# Fitting an antibody to a DUF2624 protein from Sporosarcina

How does an antibody grip a surface where greasy side chains lie right beside exposed backbone? The first call for nonpolar company, while the second needs hydrogen-bond partners in place of the water that binding removes. That is the problem posed by our site on a DUF2624 domain-containing protein from Sporosarcina, where aromatic and aliphatic residues on helices adjoin short loops.

We have no binding measurements, and every structure and outcome here comes from computational prediction.

The target sequence: MELLQFINQLKTSSDEEAQRLASSYGIALTLQEIKALRPLLDEISFHWLFSGVPESFIAKVKRAVGEKKGEELFRSYLDMI

The starting antibody Fv: VH: EVQLQQSGAELVKPGSSVKISCKTSGDTSYNQLINWVKQSHGKSLEWIGNIRIDTGKTRYNQKFKGKATLTVDKSSSTAYIQLNSLTSEDSAVYYCARPYNEDKDDEEVVKAYWGQGTTLTVSS VL: DIVMTQSPASLSASVGDTVTITCRASEFGEAIDTWYQQKQGGSPQLLVYAADILADAVPSRFSGSGSGTQFSLKINRLQPEDFGTYYCQHQSLKPSAFGGGTKLEIK

Predicted complex (target, then binder):
Amino acid sequence: MELLQFINQLKTSSDEEAQRLASSYGIALTLQEIKALRPLLDEISFHWLFSGVPESFIAKVKRAVGEKKGEELFRSYLDMI
Amino acid sequence: EVQLQQSGAELVKPGSSVKISCKTSGDTSYNQLINWVKQSHGKSLEWIGNIRIDTGKTRYNQKFKGKATLTVDKSSSTAYIQLNSLTSEDSAVYYCARPYNEDKDDEEVVKAYWGQGTTLTVSS
Amino acid sequence: DIVMTQSPASLSASVGDTVTITCRASEFGEAIDTWYQQKQGGSPQLLVYAADILADAVPSRFSGSGSGTQFSLKINRLQPEDFGTYYCQHQSLKPSAFGGGTKLEIK
């Protein structure tokens, strides 16, 4: 699955579908956390694969789900790419 | 401030191997992607491959598979390139380079940090 | 493998001129294209990232553009410090490739 297709699929998924996807990577997110993360999908850029994810975006994710879950999400992202 | 410090110049004989290091400092971000680049004298840049320090995952230019091996020591934030079965065609300057996406006034600022280069001379 | 064709290989221009350097990628696909400047004796330095994002502290007389397989670097009001060699780079999920370089000499 190409990265852009994956991101678009997340944008069009239901909160329950997104929750199941996170669970398949071993990350338990509440529906409230998924709702808080969803607006951040519009900030994601393709060039981050090569230039890195900005610290401000990482901070926004950690505010939405907490430090530990934020670290787990970024570790899972790094494992996918 | 991010810095990339490479190991010193190497003069080696054909058929031997060499290992060049690239130590990063001043950065604790999740996204430490180290690129390796070859520049033969008077010639263009060639991308060898890259490695993620956090995961050890590698990608290689097909031309350099079997010639180059990329590794990391995560605890010291040091990336390595090992070059095997050296010939005179391997004589070049080898660079490590790292992109960095920093925040500045809530805007993305993309930088690229390059090591100083390591000159490898393979001579009879 | 992706091949980046960069032109011209060398360019001689006067201070004050506007010059354009081009690169063409051999394949379509998701990628970013990047421009570097390398001065004599130095490491390459980033000028433009992802086709049109100017790197930090790079003068606004530099600009990048392009889409698909065609990419350009434009330098307006050429200055003596712009002397050097310029490289494009194509970065994708496939192996990355550099252009052959353009040596810019100021008359």
């Amino acid at each position: 699955m190409e990265l852009l297709q994956f991101i678009n699929q997340l944008k069009t998924s239901s909160d329950e579908e997104a929750q199941r996807l996170a669970s398949s990577y071993g990350i338990a997110l509440t529906l409230q956390e998924i709702k808080a993360l969803r607006p951040l999908l519009d900030e994601i850029s393709f060039h981050w694969l090569f230039s890195g994810v900005p610290e401000s975006f990482i901070a926004k994710v950690k505010r939405a789900v907490g430090e530990k879950k934020g670290e787990e999400l970024f570790r899972s992202y790094l494992d996918m790419i | 401030e991010v810095q990339l410090q490479q190991s010193g110049a190497e003069l080696v004989k054909p058929g031997s191997s060499v290992k060049i290091s690239c130590k990063t400092s001043g950065d604790t971000s999740y996204n430490q992607l180290i690129n390796w680049v070859k520049q033969s004298h008077g010639k263009s840049l060639e991308w060898i491959g890259n490695i993620r320090i956090d995961t050890g995952k590698t990608r290689y230019n097909q031309k350099f598979k079997g010639k180059a091996t990329l590794t990391v020591d995560k605890s010291s934030s040091t990336a390595y390139i090992q070059l095997n079965s050296l010939t005179s065609e391997d004589s070049a300057v080898y660079y490590c380079a790292r992109p960095y996406n920093e925040d500045k006034d809530d805007e993305e600022v993309v930088k690229a940090y390059w090591g100083q280069g390591t000159t490898l001379t393979v001579s009879s | 493998d992706i091949v980046m064709t960069q032109s011209p290989a060398s360019l001689s221009a006067s201070v004050g001129d506007t010059v354009t350097i081009t690169c063409r990628a051999s394949e379509f696909g998701e990628a970013i294209d990047t421009w570097y400047q390398q001065k004599q004796g130095g490491s390459p330095q980033l000028l433009v990232y992802a086709a049109d994002i100017l790197a930090d502290a790079v003068p606004s007389r530099f600009s990048g553009s392009g889409s698909g397989t065609q990419f350009s670097l434009k330098i307006n009001r050429l200055q003596p410090e712009d002397f050097g060699t310029y490289y494009c780079q194509h970065q994708s999920l496939k192996p990355s490739a550099f252009g052959g370089g353009t040596k810019l000499e100021i008359k």

Numbering is sequential along each chain, not by an antibody convention. Antibody residues carry VH or VL, and residues without a prefix are the target's. A script chooses the changes, and we compare each variant with the parent, the best design up to that point.

## Variant 1

VH E108Q + VL L93F leaves the score about level. In CDR-H3, the VH 108 glutamate hydrogen-bonds to H47 and W48, while glutamine keeps only the W48 bond. The CDR-L3 phenylalanine reaches L3 and L49, where leucine made little contact. The charge at VH 108 seems dispensable in this pairing, and we keep the parent.

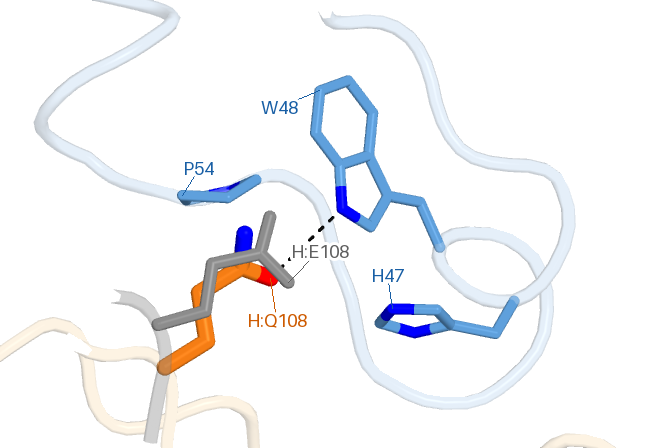
VH E108Q beside target H47, W48 and P54, with the old side chain gray, the new one orange and target residues blue. In every panel, a dashed line is a polar contact in that particular model; the text goes by what most predictions agree on, which may be fewer bonds.

## Variant 2

VH N101G + VH E108L is inferior by the score. VH N101, in CDR-H3, lies against S51, G52 and P54, bonds to the G52 backbone and pairs backbone to backbone with S51. Glycine retains only that pairing. Leucine at VH 108 cannot hydrogen-bond to H47 or W48, so either loss could be responsible.

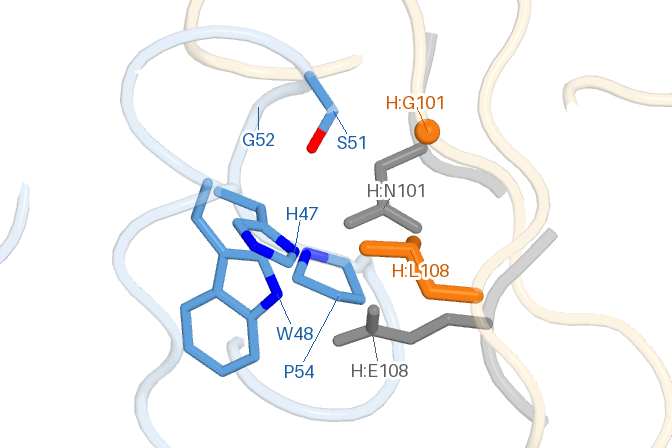
VH N101G + VH E108L with target H47, W48, S51, G52 and P54.

## Variant 3

For VH K57F + VH N101Y, the predicted effect is negative. In CDR-H2, phenylalanine trades the lysine's D79 backbone bond and I81 contact for contact with L78. The tyrosine bonds to H47, but the hold on S51 and G52 goes, and the pose shifts. A ring may be too bulky at VH 101.

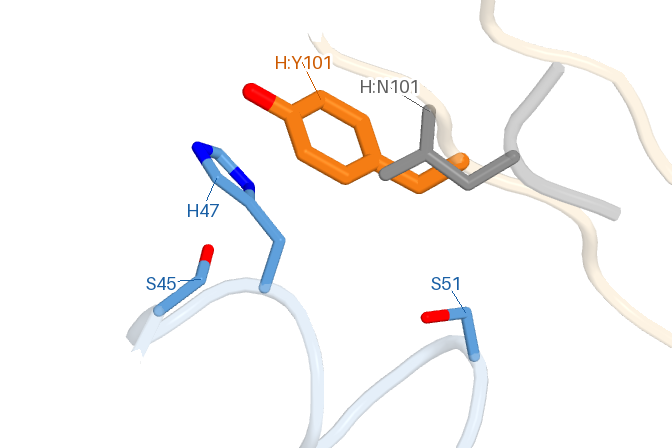
VH N101Y near target S45, H47 and S51, with the old binder laid onto the new pose.

## Variant 4

VH D103W + VL E30D is a poorer predicted binder. The CDR-H3 aspartate bonds to both the side chain and backbone of S56, whereas tryptophan just leans on P54. In CDR-L1, the shorter acid loses L4 yet stays near the like charge of E2. VH E108 also releases W48, so the cost may be spread around.

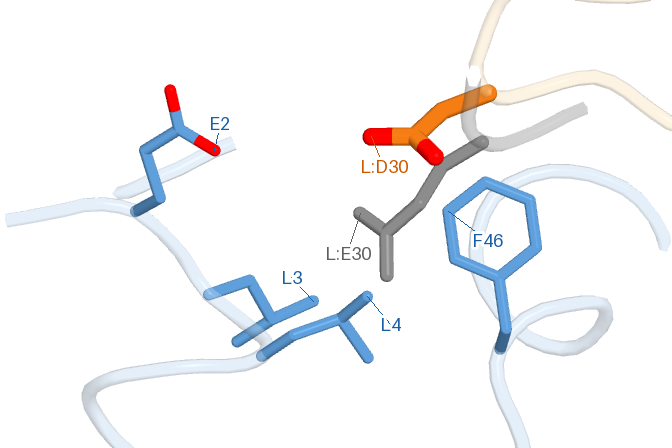
VL E30D near target E2, L3, L4 and F46.

## Variant 5

VH L33E + VL Y49H comes out inferior by the score. Histidine at this VL framework position gains a bond to H47 but lacks the tyrosine's bond to the S51 backbone. In CDR-H1, glutamate replaces a leucine that grazes L49 and F50. Putting a charge beside those greasy residues is plausibly costly, though we cannot separate the changes.

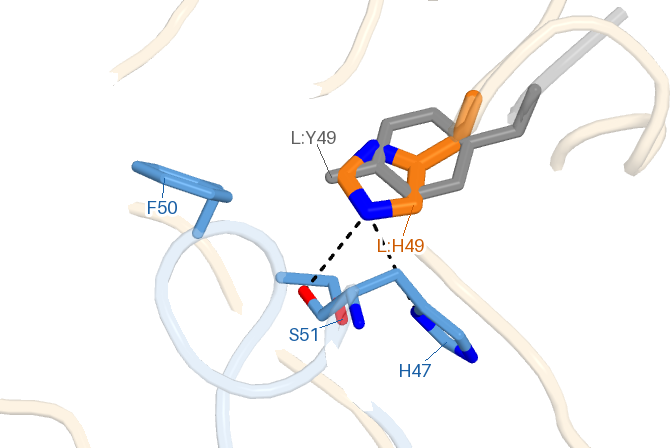
VL Y49H beside target H47, F50 and S51.

## Variant 6

The predicted effect of VH R52F + VH V110S is negative. Phenylalanine in CDR-H2 keeps the I81 contact but cannot reproduce the arginine's bond to the L49 backbone. Serine in CDR-H3 gives up the valine's contact with S51. CDR-H1 also loses contacts with K62 and G52, suggesting a broader loosening.

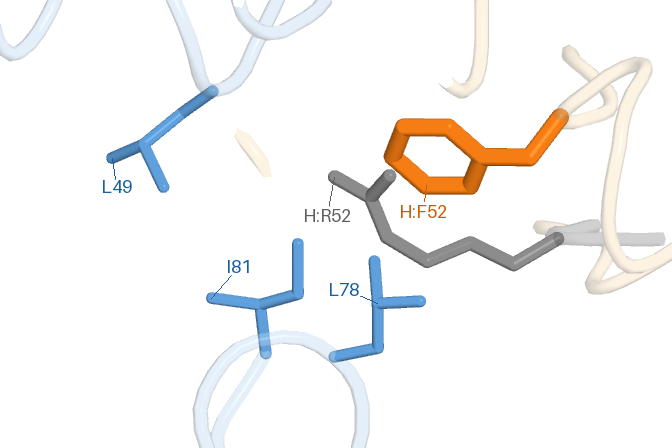
VH R52F among target L49, L78 and I81.

## Variant 7

With VH N101V + VL I32L, the predicted effect is neutral. Valine loses the G52 hydrogen bond, but keeps the backbone pairing with S51 and nestles against H47 and S51 through P54. The CDR-L1 leucine meets F46, H47 and F50, just as isoleucine does. Compact nonpolar replacements appear tolerable, but the parent stays.

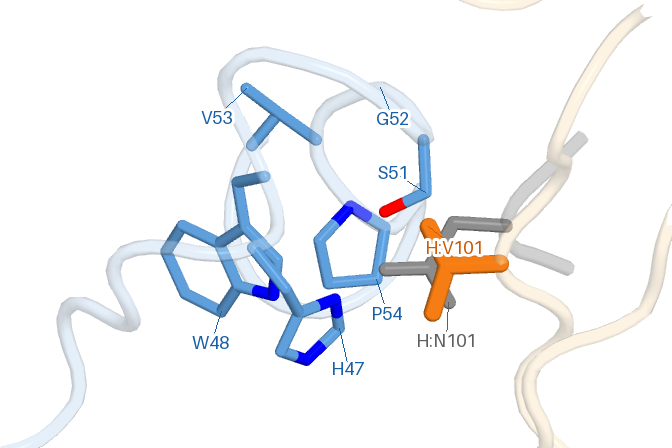
VH N101V with target H47, W48 and S51 through P54.

## Variant 8

VH N101F + VH V110L gives a poorer predicted binder. The ring touches H47, W48, S51 and P54, but the hydrogen bonds to S51 and G52 vanish, as do those from VH E108. Leucine at VH 110 only brushes S51. As with tyrosine, a ring at VH 101 seems to disrupt the backbone pairing.

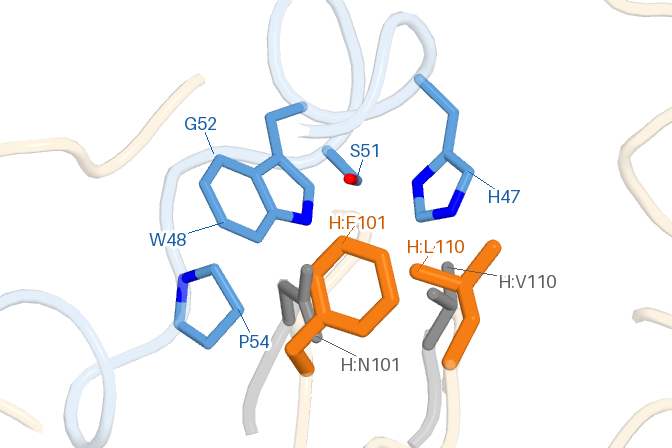
VH N101F + VH V110L with target H47, W48, S51, G52 and P54.

## Variant 9

VH Y100L + VL L93N scores much like the parent. At VH 100, in CDR-H3, either residue merely skims S51. Asparagine at VL 93 gives up the leucine's faint contact with L49 and F50. Little is lost, presumably because neither original side chain does much here, and we carry neither change forward.

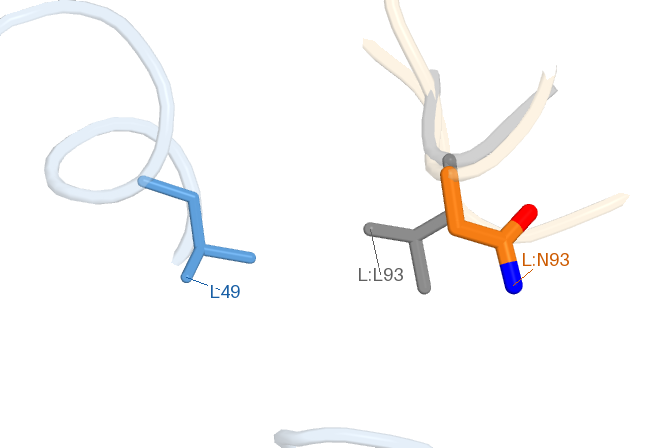
VL L93N near target L49.

## Variant 10

The predicted effect of VH R52G + VH D54E is negligible. Glycine gives up the arginine's contacts with L49 and I81, while either acid at VH 54 rests against L78. The contacts do not explain why so large a deletion is tolerated, but the arginine looks optional here. The parent stands.

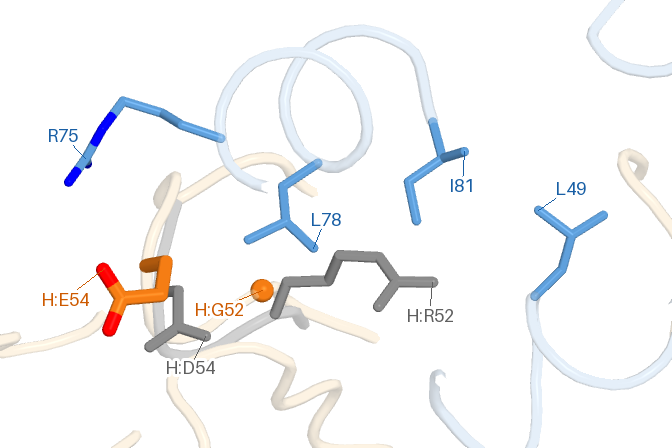
VH R52G + VH D54E near target L49, R75, L78 and I81.

## Variant 11

VH P99V + VL E30M is about even by the score. In CDR-H3, proline touches F50 and S51, and valine only S51. Methionine removes the like charge near E2 and keeps F46, but loses L4. Charge relief and lost packing may cancel, and we again keep the parent.

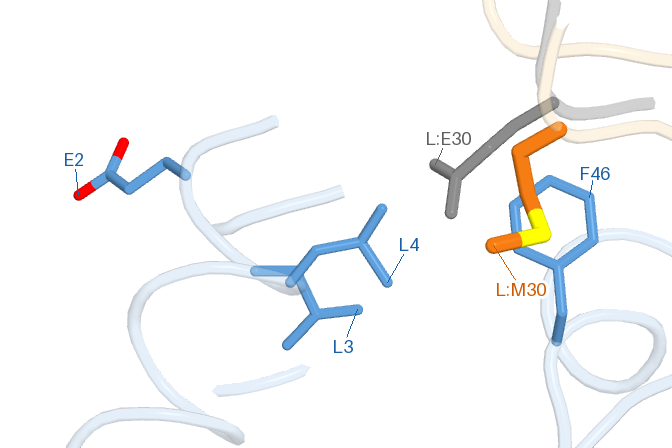
VL E30M near target E2, L3, L4 and F46.

## Variant 12

VH P99L + VL Y49M is superior by the score and becomes the parent. Leucine keeps both F50 and S51, which valine did not. Methionine stays against H47 but drops the tyrosine's contact and hydrogen bond with S51. Leucine may fit the nonpolar surface more snugly, but the contacts offer no clear explanation, and the pair shares the credit.

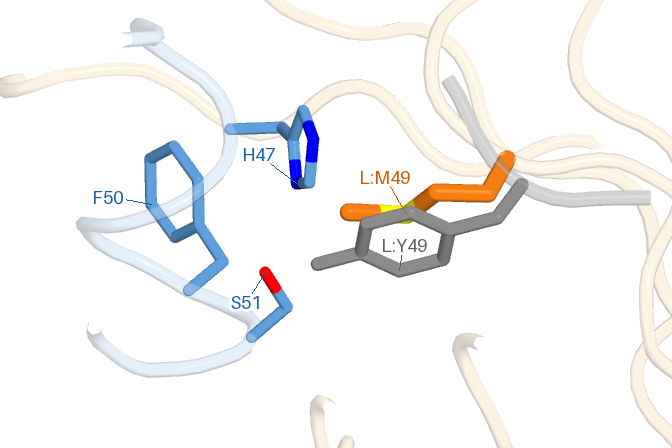
VL Y49M beside target H47, F50 and S51.

## Variant 13

VH N31F + VL L93E is a better predicted binder, and we carry both changes forward. In the current parent, the CDR-H1 asparagine bonds to the W48 backbone and touches G52 and L78. Phenylalanine gives up that bond and spans L49 through G52, L78 and I81, a largely nonpolar surface that should suit a ring.

Meanwhile, the VL 93 glutamate exchanges firm contact with L49 for glancing contacts that reach the N terminus, and VH R52 moves its bond from the L49 backbone to that of L78. The ring is the likelier contributor, but it is not tested alone.

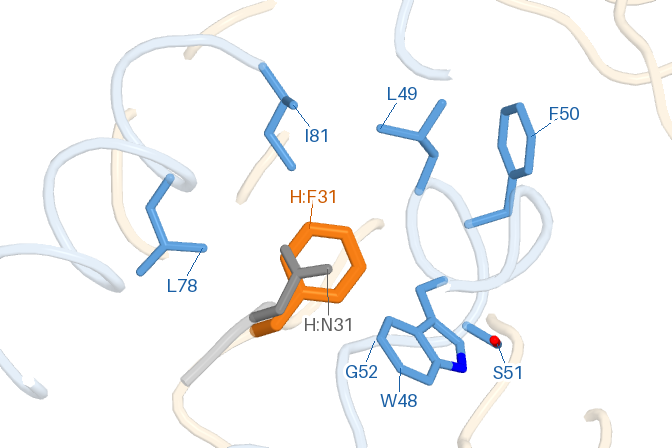
VH N31F among target W48 through G52, L78 and I81.

## Variant 14

For VH Y100K + VH N101S, the predicted effect is positive, giving us a new parent. Serine preserves the S51 backbone pairing and the G52 bond, adds a further hydrogen bond to S51 and touches P54. A small hydroxyl side chain seems well matched to this turn. Lysine, like tyrosine, scarcely reaches S51, so any contribution it makes is probably indirect.

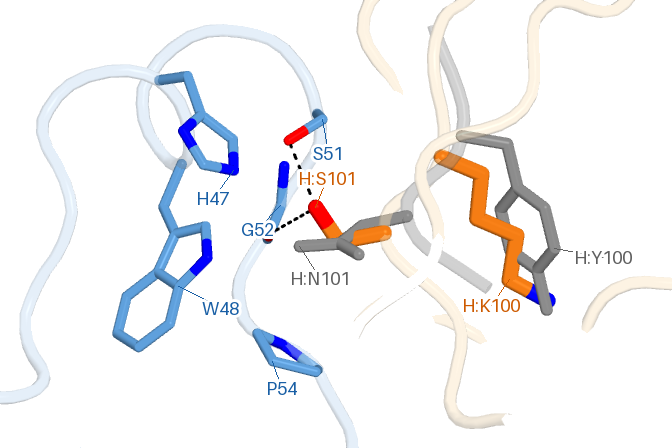
VH Y100K + VH N101S with target H47, W48, S51, G52 and P54.

## Variant 15

VH R52Q + VH K100Y is far inferior by the score. Glutamine loses the arginine's bonds to the L78 and I81 backbones. Tyrosine still only grazes S51, yet neighboring VH S101 loses its close fit to S51 and its G52 bond, and VH Y30 moves off L78. With glycine tolerated earlier at VH 52, we should hesitate to blame the missing arginine alone.

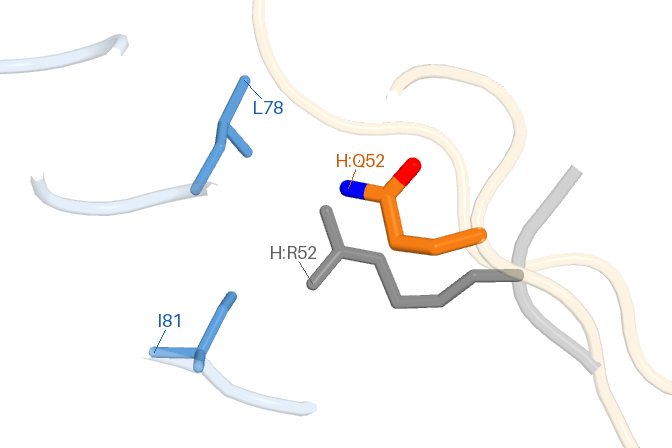
VH R52Q near target L78 and I81.

## Variant 16

VH Y30I + VH D103E has essentially no predicted effect, so the parent remains. In CDR-H1, isoleucine keeps L78 but loses the tyrosine's E71 bond and F74 contact. Glutamate still bonds to S56, though no longer to the E55 and S56 backbones. These outlying bonds appear expendable while the L78 and S56 contacts survive.

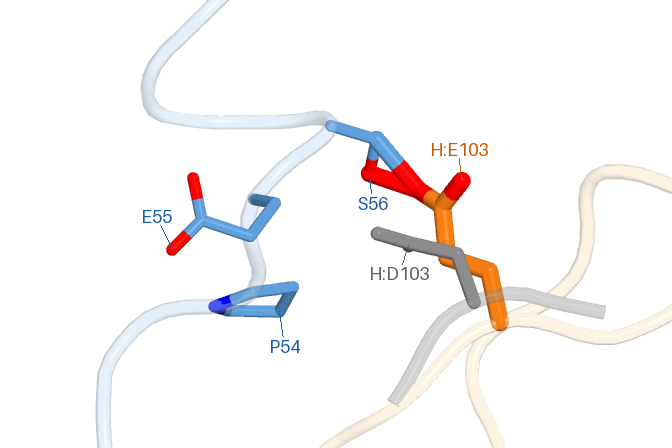
VH D103E beside target P54, E55 and S56.

## Variant 17

VH R52I + VL M49S is neither a better nor a poorer predicted binder, and we leave it aside. Isoleucine replaces the arginine's backbone bonds with nonpolar contact at I81, and serine lets go of H47. VH D54 gains a salt bridge to R75 and contact with L78, which may compensate.

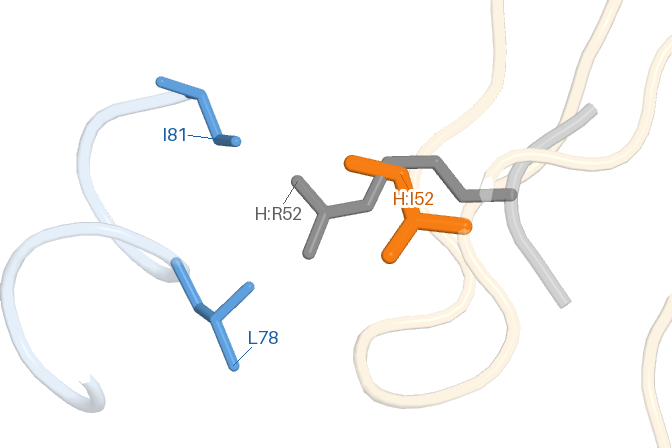
VH R52I near target L78 and I81.

## Variant 18

The predicted effect of VH K100Y + VL E93I is negative. In the parent, VL E93 touches M1 and bonds to its backbone, whereas isoleucine only brushes F50. Tyrosine at VH 100 remains marginal to the interface, but VH S101 again loosens from S51 and loses its G52 bond, this time releasing P54 too. Since both tyrosine reversions do this, lysine may help position the serine, although neither isolates it.

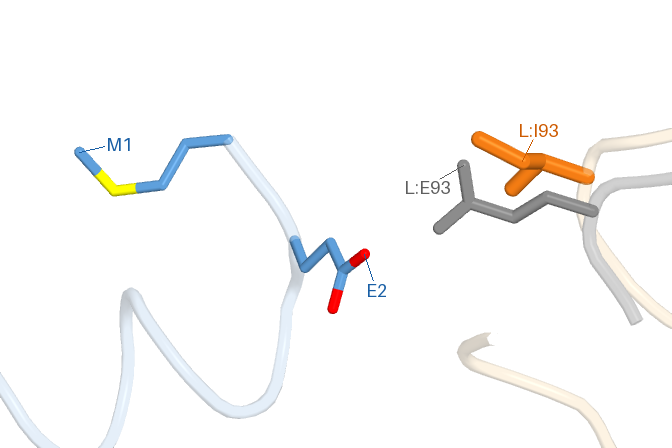
VL E93I near target M1 and E2.

## What this target asks for

The best design is variant 14, which combines VH N31F + VH P99L + VH Y100K + VH N101S + VL Y49M + VL L93E. It is a far better predicted binder than the start, with a confidently modelled interface.

Its sequence: VH: EVQLQQSGAELVKPGSSVKISCKTSGDTSYFQLINWVKQSHGKSLEWIGNIRIDTGKTRYNQKFKGKATLTVDKSSSTAYIQLNSLTSEDSAVYYCARLKSEDKDDEEVVKAYWGQGTTLTVSS VL: DIVMTQSPASLSASVGDTVTITCRASEFGEAIDTWYQQKQGGSPQLLVMAADILADAVPSRFSGSGSGTQFSLKINRLQPEDFGTYYCQHQSEKPSAFGGGTKLEIK

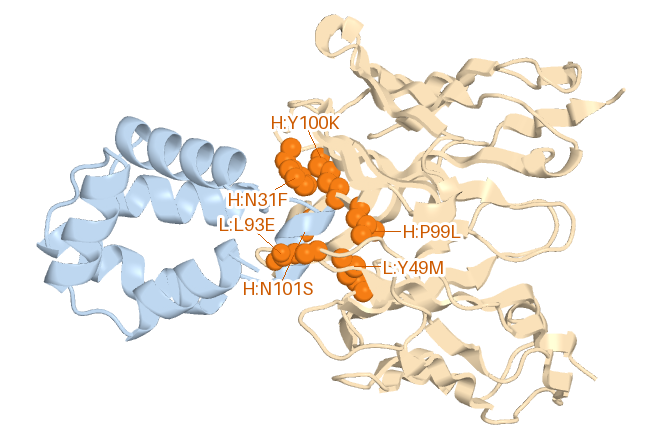
The final complex, with the target pale blue, the binder pale orange and side chains that differ from the start as orange spheres.

Because the changes come in pairs, individual preferences remain inferences. The predictions favor nonpolar cover for the center of the site: an aromatic ring at VH 31 bridging L49 and G52 to L78 and I81, leucines at VH 33 and VH 99 against F50, and an aliphatic residue at VL 32 against F46, H47 and F50.

Along the target's loop, they favor a compact residue at VH 101 that pairs with the S51 backbone, preferably serine with lysine at VH 100. Around it, they favor hydrogen-bonding side chains at VH 108 for W48 and VH 103 for S56, with glutamate at VL 93 reaching M1. VH 30, VH 52 and VL 49 each accept quite different side chains in some pairings.

The changes to avoid, on these predictions, are rings or glycine at VH 101, tyrosine at VH 100 beside the serine, a charge at VH 33, and greasy replacements that strip the hydrogen bonds from VH 103 or VH 108.